Reading the interface of a thioesterase minibinder

The target is a thioesterase from Rhodobacterales, or possibly one domain of it. Its binding site is an exposed β-strand and the loops nearby, including a lysine- and arginine-rich tail.

Target sequence: MLNEFVFKLPVKSEWIDYNKHMQDAYYGLAFSYAVDHFQDCVGFDERYRTQSGCTIYVLEDHKFYLNEVKQGSELVIRTSLVDADKKKFILHSEMSVQDTLVATSEMLQAHINTNPKPKVTEMPLEIYEIFNKLLEQTNKVVYRRRRKLFLKD

Starting binder, 71 residues: ERKRYEISLLYASGGSHNFPYLDVKIEDKDPEEIIKLYEEYLRALKEEIGVYDDEEIKEAVEYFEEFLKEN

The predicted pose of the binder on its target:
Amino acid sequence: MLNEFVFKLPVKSEWIDYNKHMQDAYYGLAFSYAVDHFQDCVGFDERYRTQSGCTIYVLEDHKFYLNEVKQGSELVIRTSLVDADKKKFILHSEMSVQDTLVATSEMLQAHINTNPKPKVTEMPLEIYEIFNKLLEQTNKVVYRRRRKLFLKD
Amino acid sequence: ERKRYEISLLYASGGSHNFPYLDVKIEDKDPEEIIKLYEEYLRALKEEIGVYDDEEIKEAVEYFEEFLKEN
């Protein structure tokens, strides 16, 4: 399993303002879909949520808007795991159109047991082992903006 | 490369919702006000879902303050 999760989607016509550019809110929605794809790939899928009563909350999202996105574009979002402990993890997503970087999102996620009330809990060891294997990959290059979301330094 | 930076502090009960608790364009706000709101958010997360202890909050605020000074 490579520590680069690729998600592609076409820009929807309802995302475009009268200037034919994608509105800021839909950058966030598209990143959210890419995060769902990552989560499905690593075992944080619908079956896991239903069977465990656990889910993932996004606690922080740091976005840089780098270029406008035009009507008719295809978004390519590349997501990598950049840090984790047993309760939380940090995803870095890069959105491109025709190989031009248009936005980045760096997200702090927490594993939540919702029963009886939401609390941060440890993720299953099997998934944490997957995360450790992803983090061991030293040949990936992820350009992070100046904002750091490290769990500790 | 002149870019817009936005931070969303998200708190969702009952699922993965992208409804921000705080959604800030940094260029438009007083940095000290943003830092105070960030710390309030982290303390709310500690109270509500137990995500941080006091040391982790201090570290997170210090990193955020350092980041803001670099811009």
């Amino acid at each position: 399993m490579l520590n680069e999760f690729v998600f592609k989607l076409p820009v929807k016509s309802e995302w475009i303002d009268y200037n034919k550019h994608m509105q800021d809110a839909y950058y966030g929605l598209a990143f959210s879909y890419a995060v769902d794809h990552f989560q499905d790939c690593v075992g944080f899928d619908e079956r896991y949520r239903t069977q465990s009563g656990c889910t993932i909350y996004v606690l922080e999202d740091h976005k840089f808007y780098l270029n406008e996105v035009k009507q008719g574009s295809e978004l390519v979002i590349r997501t990598s795991l950049v840090d984790a402990d047993k309760k939380k993890f940090i995803l870095h997503s890069e959105m491109s159109v025709q190989d031009t970087l248009v936005a980045t999102s760096e997200m702090l996620q927490a594993h939540i047991n919702t029963n009886p009330k939401p609390k941060v809990t440890e993720m299953p060891l099997e998934i944490y082992e997957i995360f450790n294997k992803l983090l061991e990959q030293t040949n990936k290059v992820v350009y992070r903006r100046r904002r750091k979301l490290f769990l500790k330094d | 490369e002149r870019k817009r930076y936005e931070i969303s502090l998200l708190y969702a009960s009952g699922g993965s919702h992208n409804f921000p608790y705080l959604d800030v364009k940094i260029e438009d706000k007083d940095p000290e006000e943003i830092i105070k709101l960030y710390e309030e958010y982290l303390r709310a997360l500690k109270e509500e879902i137990g995500v941080y202890d006091d040391e982790e909050i201090k570290e997170a605020v210090e990193y955020f303050e350092e980041f803001l000074k670099e811009n």

The binder's first strand pairs with the target strand running from Y57 to Y65. Its first helix lies against target E60, L59 and V120, and its second reaches target R146 and R147. All structures and changes in binding described here come from computation, not experiment. Edits always refer to the binder, and each design is made from and compared with the best so far, called the template.

Design 1 combines R4→N, E6→I and I7→L. In the template, R4 forms a salt bridge with target D24, R4 and E6 both hydrogen-bond to target Y65, and I7 rests on target H62. The predicted effect is strongly negative, and no reliable pose emerges. Disturbing the paired strand in several places may be too much, but no single edit can be blamed.

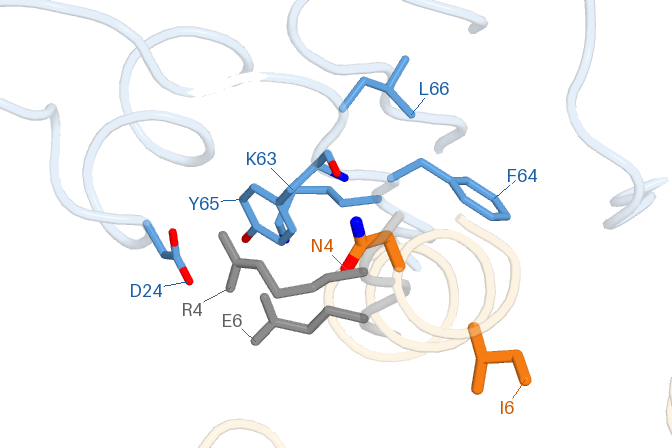
R4→N and E6→I overlaid on the template's pose near target D24, K63 and Y65, with old side chains gray, new ones orange and target residues blue. Here and below, any dashes link polar atoms that lie close in one sampled model; a bond that most other predictions lack is treated as absent in the text.

Design 2 makes A12→Y, at a loop alanine that grazes target Y57. The edit is predicted to be neutral. The tyrosine does settle against Y57, but binder Y41 stops packing against target L59, so one gain may cancel one loss.

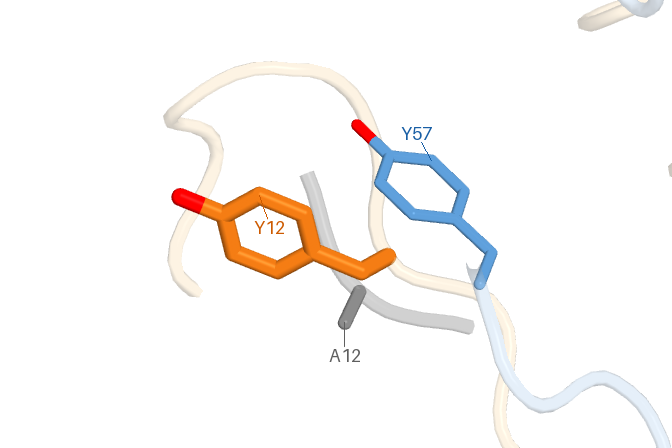
A12→Y beside target Y57.

Design 3 brings together E1→L, Y41→M and F64→L. E1 brushes target L66, Y41 covers target L59 and hydrogen-bonds to its backbone, and binder F64 leans on target R147. Predicted affinity is far lower, and the binder cannot be placed with confidence. Two aromatic rings disappear, and methionine cannot replace the tyrosine's hydroxyl; either loss could contribute.

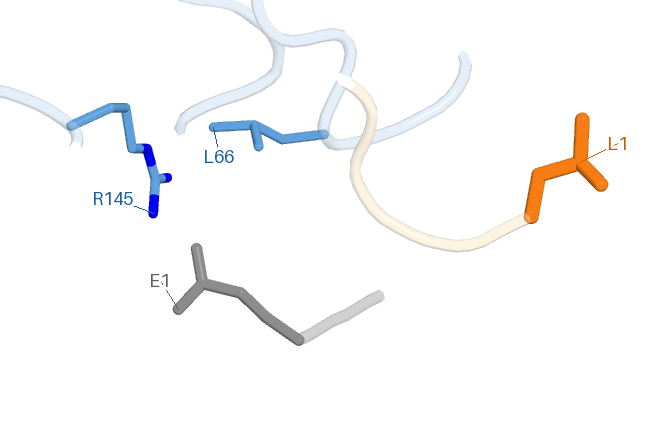
E1→L overlaid on the template's pose, with target L66 and R145.

Design 4 shortens a second-helix glutamate with E56→D. The original makes only slight contact with target K88. This is computed to be highly unfavorable, leaving no dependable pose. So faint a contact does not explain the result, though aspartate's poorer fit to helices might.

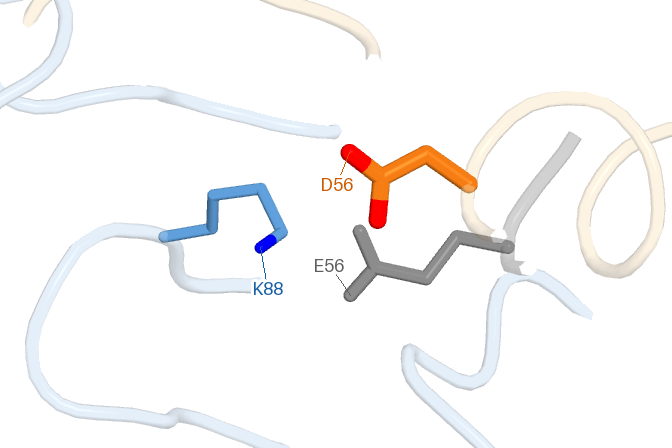
E56→D overlaid on the template's pose near target K88.

Design 5 carries I49→L. The isoleucine ends the first helix, lies against target P118 and V120, and makes a backbone hydrogen bond with V120. The edit is predicted to be severely deleterious, and the pose becomes uncertain. The two side chains are equally large and similarly hydrophobic, so the position probably depends on isoleucine's β-branched shape.

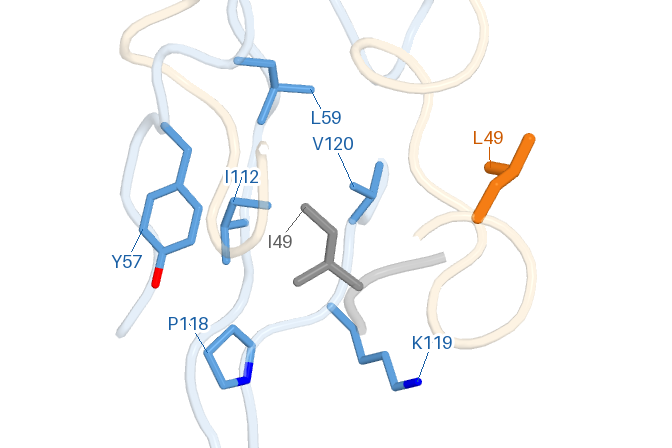
I49→L overlaid on the template's pose among target Y57, L59, I112, P118 and V120.

Design 6 introduces S13→P in the loop after the first strand, where serine just reaches target Y57. It scores far above the template and replaces it. The proline has no lasting target contact, but binder Y52 now hydrogen-bonds to target R147 and binder Y63 meets target R146. Proline restricts the backbone, so it may help indirectly by holding the loop in a useful shape.

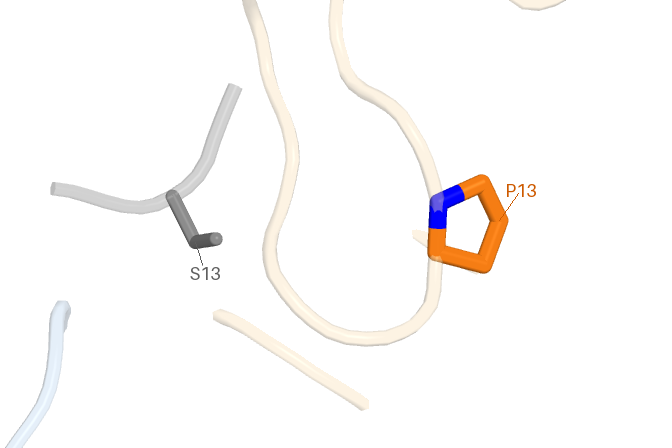
S13→P, with the earlier binder overlaid on the new pose and no target residue close enough to draw.

Design 7 adds R4→N, A60→R and F67→K. R4 bridges to target D24, A60 lightly contacts target R147 and F150, and F67 sits against target F64, R144 and R146. The predicted effect is positive, and this becomes the template, with P13 retained. N4 gives up the salt bridge but adds a hydrogen bond to the backbone of target Y65. R60 lies along target F150 and bonds to its backbone, despite approaching the like charge of target K88, while K67 rests against target K148. The new backbone bonds are a plausible benefit, although the credit cannot be divided. R4→N was also in design 1, so it is evidently tolerable in some settings.

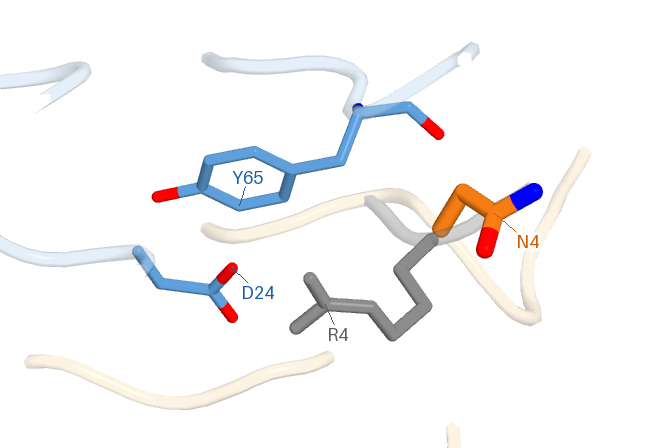
R4→N with target D24 and Y65.

Design 8 makes L10→A, Y38→V and Y63→I. L10 contacts target V58 and pairs with the backbone of target L59, Y38 hydrogen-bonds to target E60, and Y63 spreads across target K148, L149 and F150. Predicted affinity falls steeply. A10 and I63 keep only glancing contacts, and V38 has none that persists. Shrinking all these side chains probably leaves the interface underfilled, and a new salt bridge from binder R60 to target E60 does not compensate.

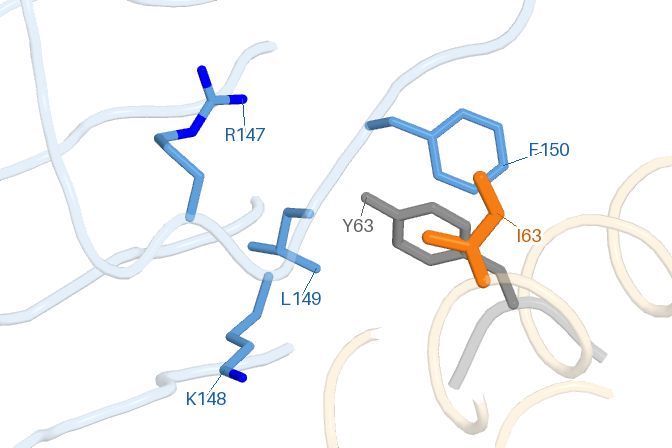
Y63→I beside target R147, K148, L149 and F150.

Design 9 combines E1→M, Y11→E and S16→G. E1 contacts target F64 and pairs with the charge of target R146, Y11 lies against target Y57, and S16 has no regular partner. The combination is computed to be unfavorable. M1 and G16 make no consistent contact, and E11 only skims Y57. Lost aromatic packing, the lost salt bridge or a more flexible loop could each be responsible.

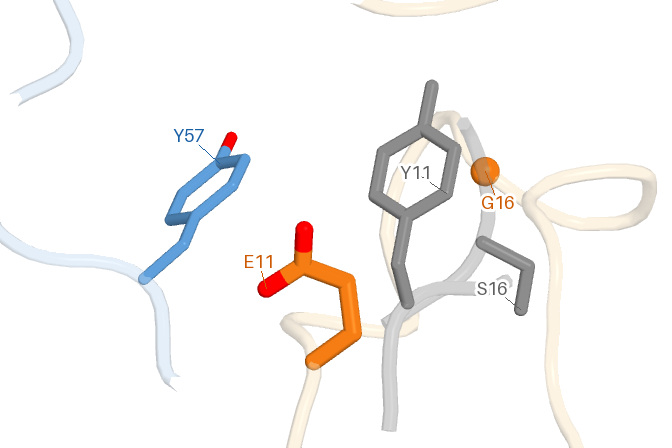
Y11→E and S16→G near target Y57, with the earlier binder overlaid on the new pose.

Design 10 contains I7→W, L42→M and K67→E. I7 rests on target H62, L42 grazes target E60, and K67 lies against target K148. It scores below the template. W7 hydrogen-bonds to target E60 and H62 and E67 forms a salt bridge with K148, yet M42 loses touch and binder E1, N4 and L9 each give up an interaction. The bulky tryptophan may unsettle the strand, though it is not tested alone.

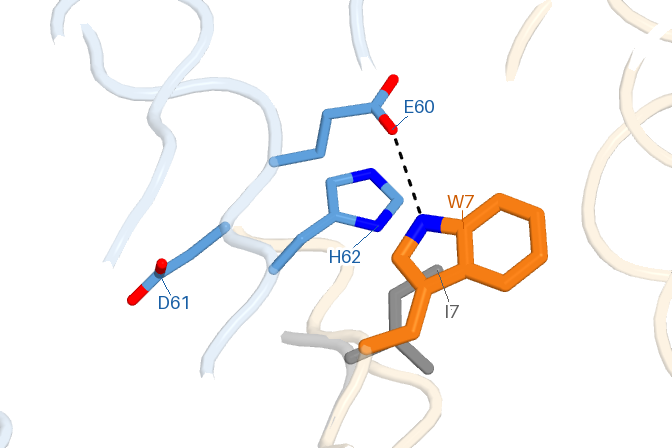
I7→W beside target E60, D61 and H62.

Design 11 trims a loop residue with V51→A. The valine nestles among target L59, K88 and V120. Predicted affinity is essentially unchanged. Alanine loses that packing but shows a backbone hydrogen bond to K88, which may offset it.

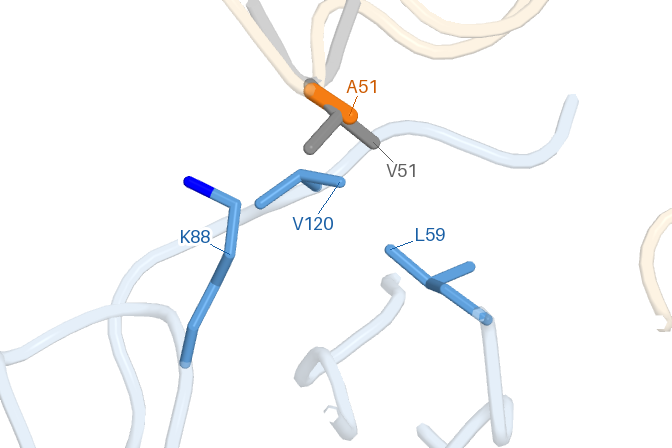
V51→A among target L59, K88 and V120.

Design 12 makes K67→L, replacing the lysine that lies against target K148. The predicted effect is negligible. Leucine takes up the same contact, suggesting that it involves the hydrocarbon part of the side chain and needs no charge.

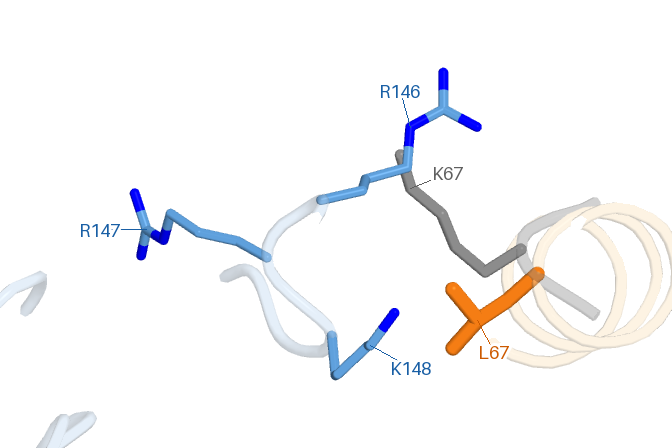
K67→L beside target R146, R147 and K148.

Design 13 removes a charge with E59→Q. The glutamate forms a salt bridge with target K152. This design scores about level with the template. Glutamine turns to target F150, and the bridge from binder E1 to target R146 also disappears. These ion pairs seem to contribute little, as is common where water can surround the charges.

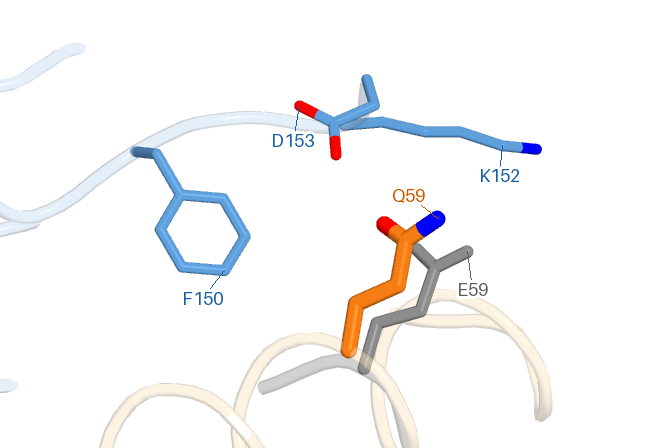
E59→Q near target F150, K152 and D153.

Design 14 carries E6→D. E6 pairs with the backbone of target K63, and both contacts and hydrogen-bonds to target Y65. The edit is predicted to be deleterious. Aspartate keeps these interactions but sits near the like charge of target D24, and binder N4 loses its added bond to Y65. Binder R2 gains a salt bridge with D24, apparently too little to make up for this. Repulsion and aspartate's poor fit to β-strands are likely causes.

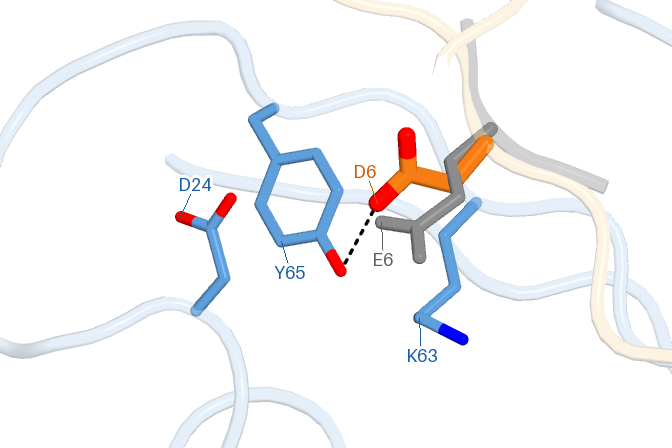
E6→D with target D24, K63 and Y65.

Design 15 joins K25→R, L45→F and E47→Q. K25 bridges to target D24 and touches target Y65, L45 sits against target L59, and E47 brushes target K119. Predicted affinity is lower. Each replacement keeps its predecessor's partners, but binder Y41 loses its hydrogen bond to the L59 backbone and binder Y52 leaves target K88. Crowding by the larger F45 is one possible explanation.

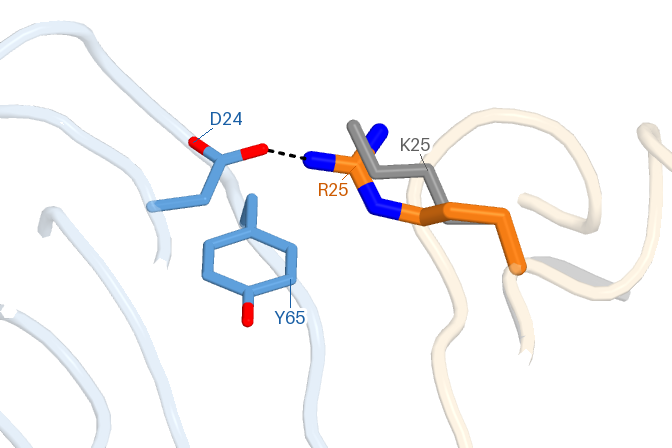
K25→R with target D24 and Y65.

Design 16 makes Y63→D, at the tyrosine spanning target K148, L149 and F150. The change is computed to be neutral. Aspartate retains only the F150 contact, so the ring appears dispensable, or an acid beside this basic tail makes up for it. This hints that the edits at positions 10 and 38 mattered more in design 8.

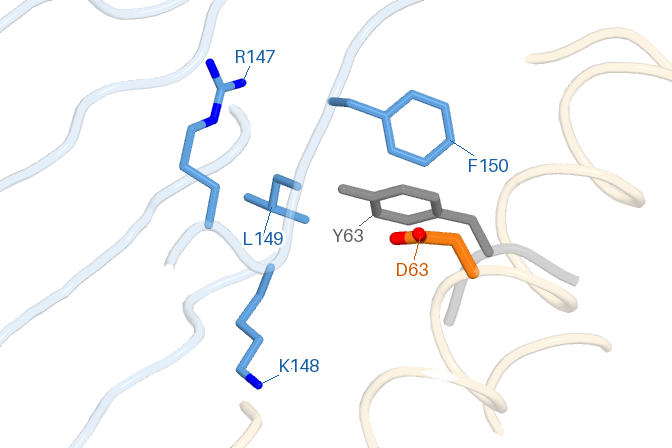
Y63→D beside target R147, K148, L149 and F150.

Design 17 combines E48→K, Y63→E and K67→A. E48 grazes target P118 and K119, Y63 covers target K148 to F150, and K67 meets target K148. Together they are predicted to be neutral. K48 stays peripheral, while E63 and A67 only skim target F150 and K148, respectively. This part of the second helix again seems tolerant of lost contacts.

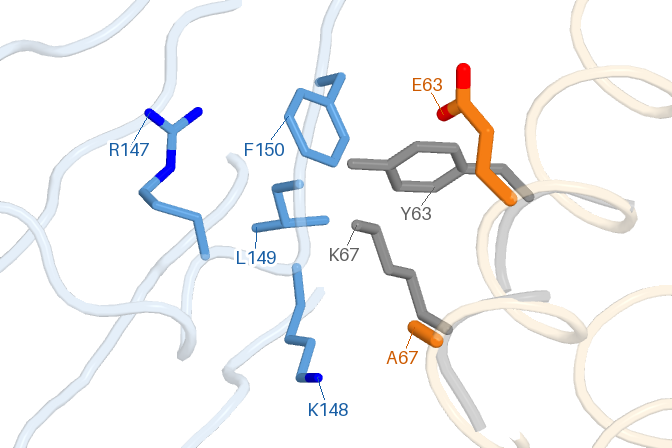
Y63→E and K67→A along target R147 to F150.

Design 18 groups Y41→M, Y63→E and F64→L. Y41 covers and hydrogen-bonds to target L59, Y63 lies along the target's tail, and binder F64 in this template contacts target H62. The design scores far below the template. M41 has no stable target contact, L64 only brushes target R147, E63 keeps target F150, and binder L45 leaves L59. Since Y63→E was tolerated in design 17, suspicion falls on Y41→M and F64→L, the pair shared with design 3, though the two are never separated.

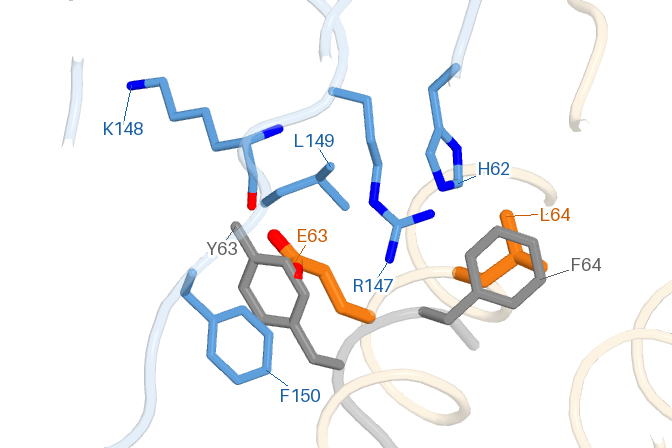
Y63→E and F64→L near target H62 and R147 to F150.

Design 19 makes Y52→F, E59→Q and K67→F. Y52 rests on target K88, E59 bridges to target K152, and K67 contacts target K148. The predicted effect is negative. F52 keeps K88 and adds target L108, Q59 moves to target F150, and F67 shifts to target F64, while binder Y5 loses K148. E59→Q was neutral alone, so the missing hydroxyl at 52 or the ring at 67 is the likelier cause.

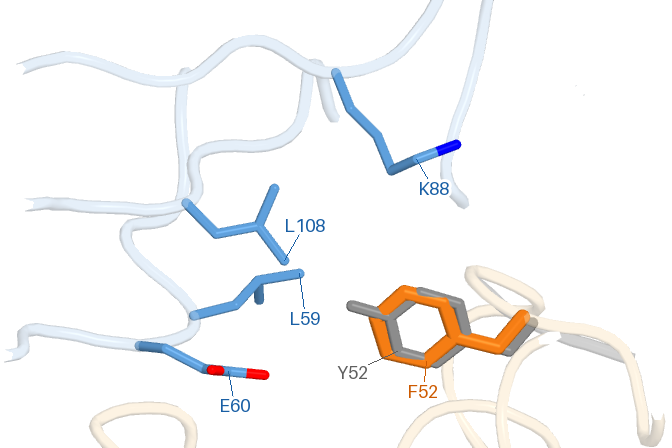
Y52→F among target L59, E60, K88 and L108.

The best design overall is design 7, which carries R4→N, S13→P, A60→R and F67→K. It has a confidently modelled interface and a predicted affinity far above that of the start.

Final binder: ERKNYEISLLYAPGGSHNFPYLDVKIEDKDPEEIIKLYEEYLRALKEEIGVYDDEEIKERVEYFEEKLKEN

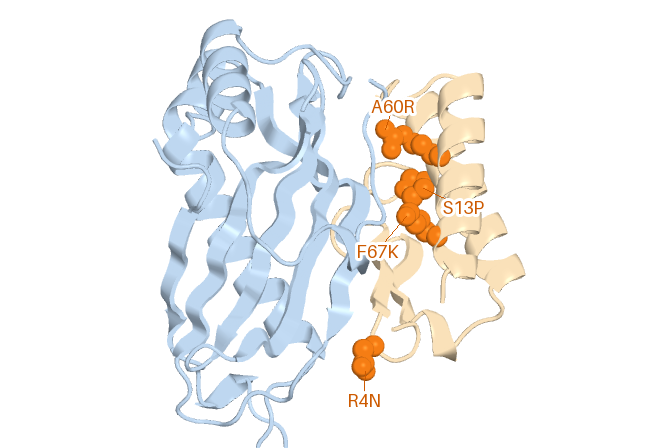
The final complex, with the target pale blue, the binder pale orange and side chains that differ from the start shown as orange spheres.

The predictions favor a binder whose residues 4 to 10 pair with the target backbone from Y65 to L59, with glutamate in preference to aspartate at 6 and a proline at 13 in the following loop. They favor isoleucine at 49 against the target's P118–V120 loop. Evidence from combined edits also supports keeping leucine at 10 against target V58, tyrosines at 38 and 41 to hydrogen-bond with target E60 and the L59 backbone, and phenylalanine at 64 near target H62. Asparagine at 4 and arginine at 60, both bonding to target backbone, belong to the preferred combination, though neither is tested alone.

Binder positions 12, 48, 51, 59, 63 and 67 accept at least some substitutions without predicted gain, and salt bridges to the target's tail appear optional. The predictions argue against shortening glutamates 6 and 56 to aspartate, exchanging I49 for leucine and removing the rings at 41 and 64 together. Less certainly, they also discourage bulkier side chains at 7 and 45.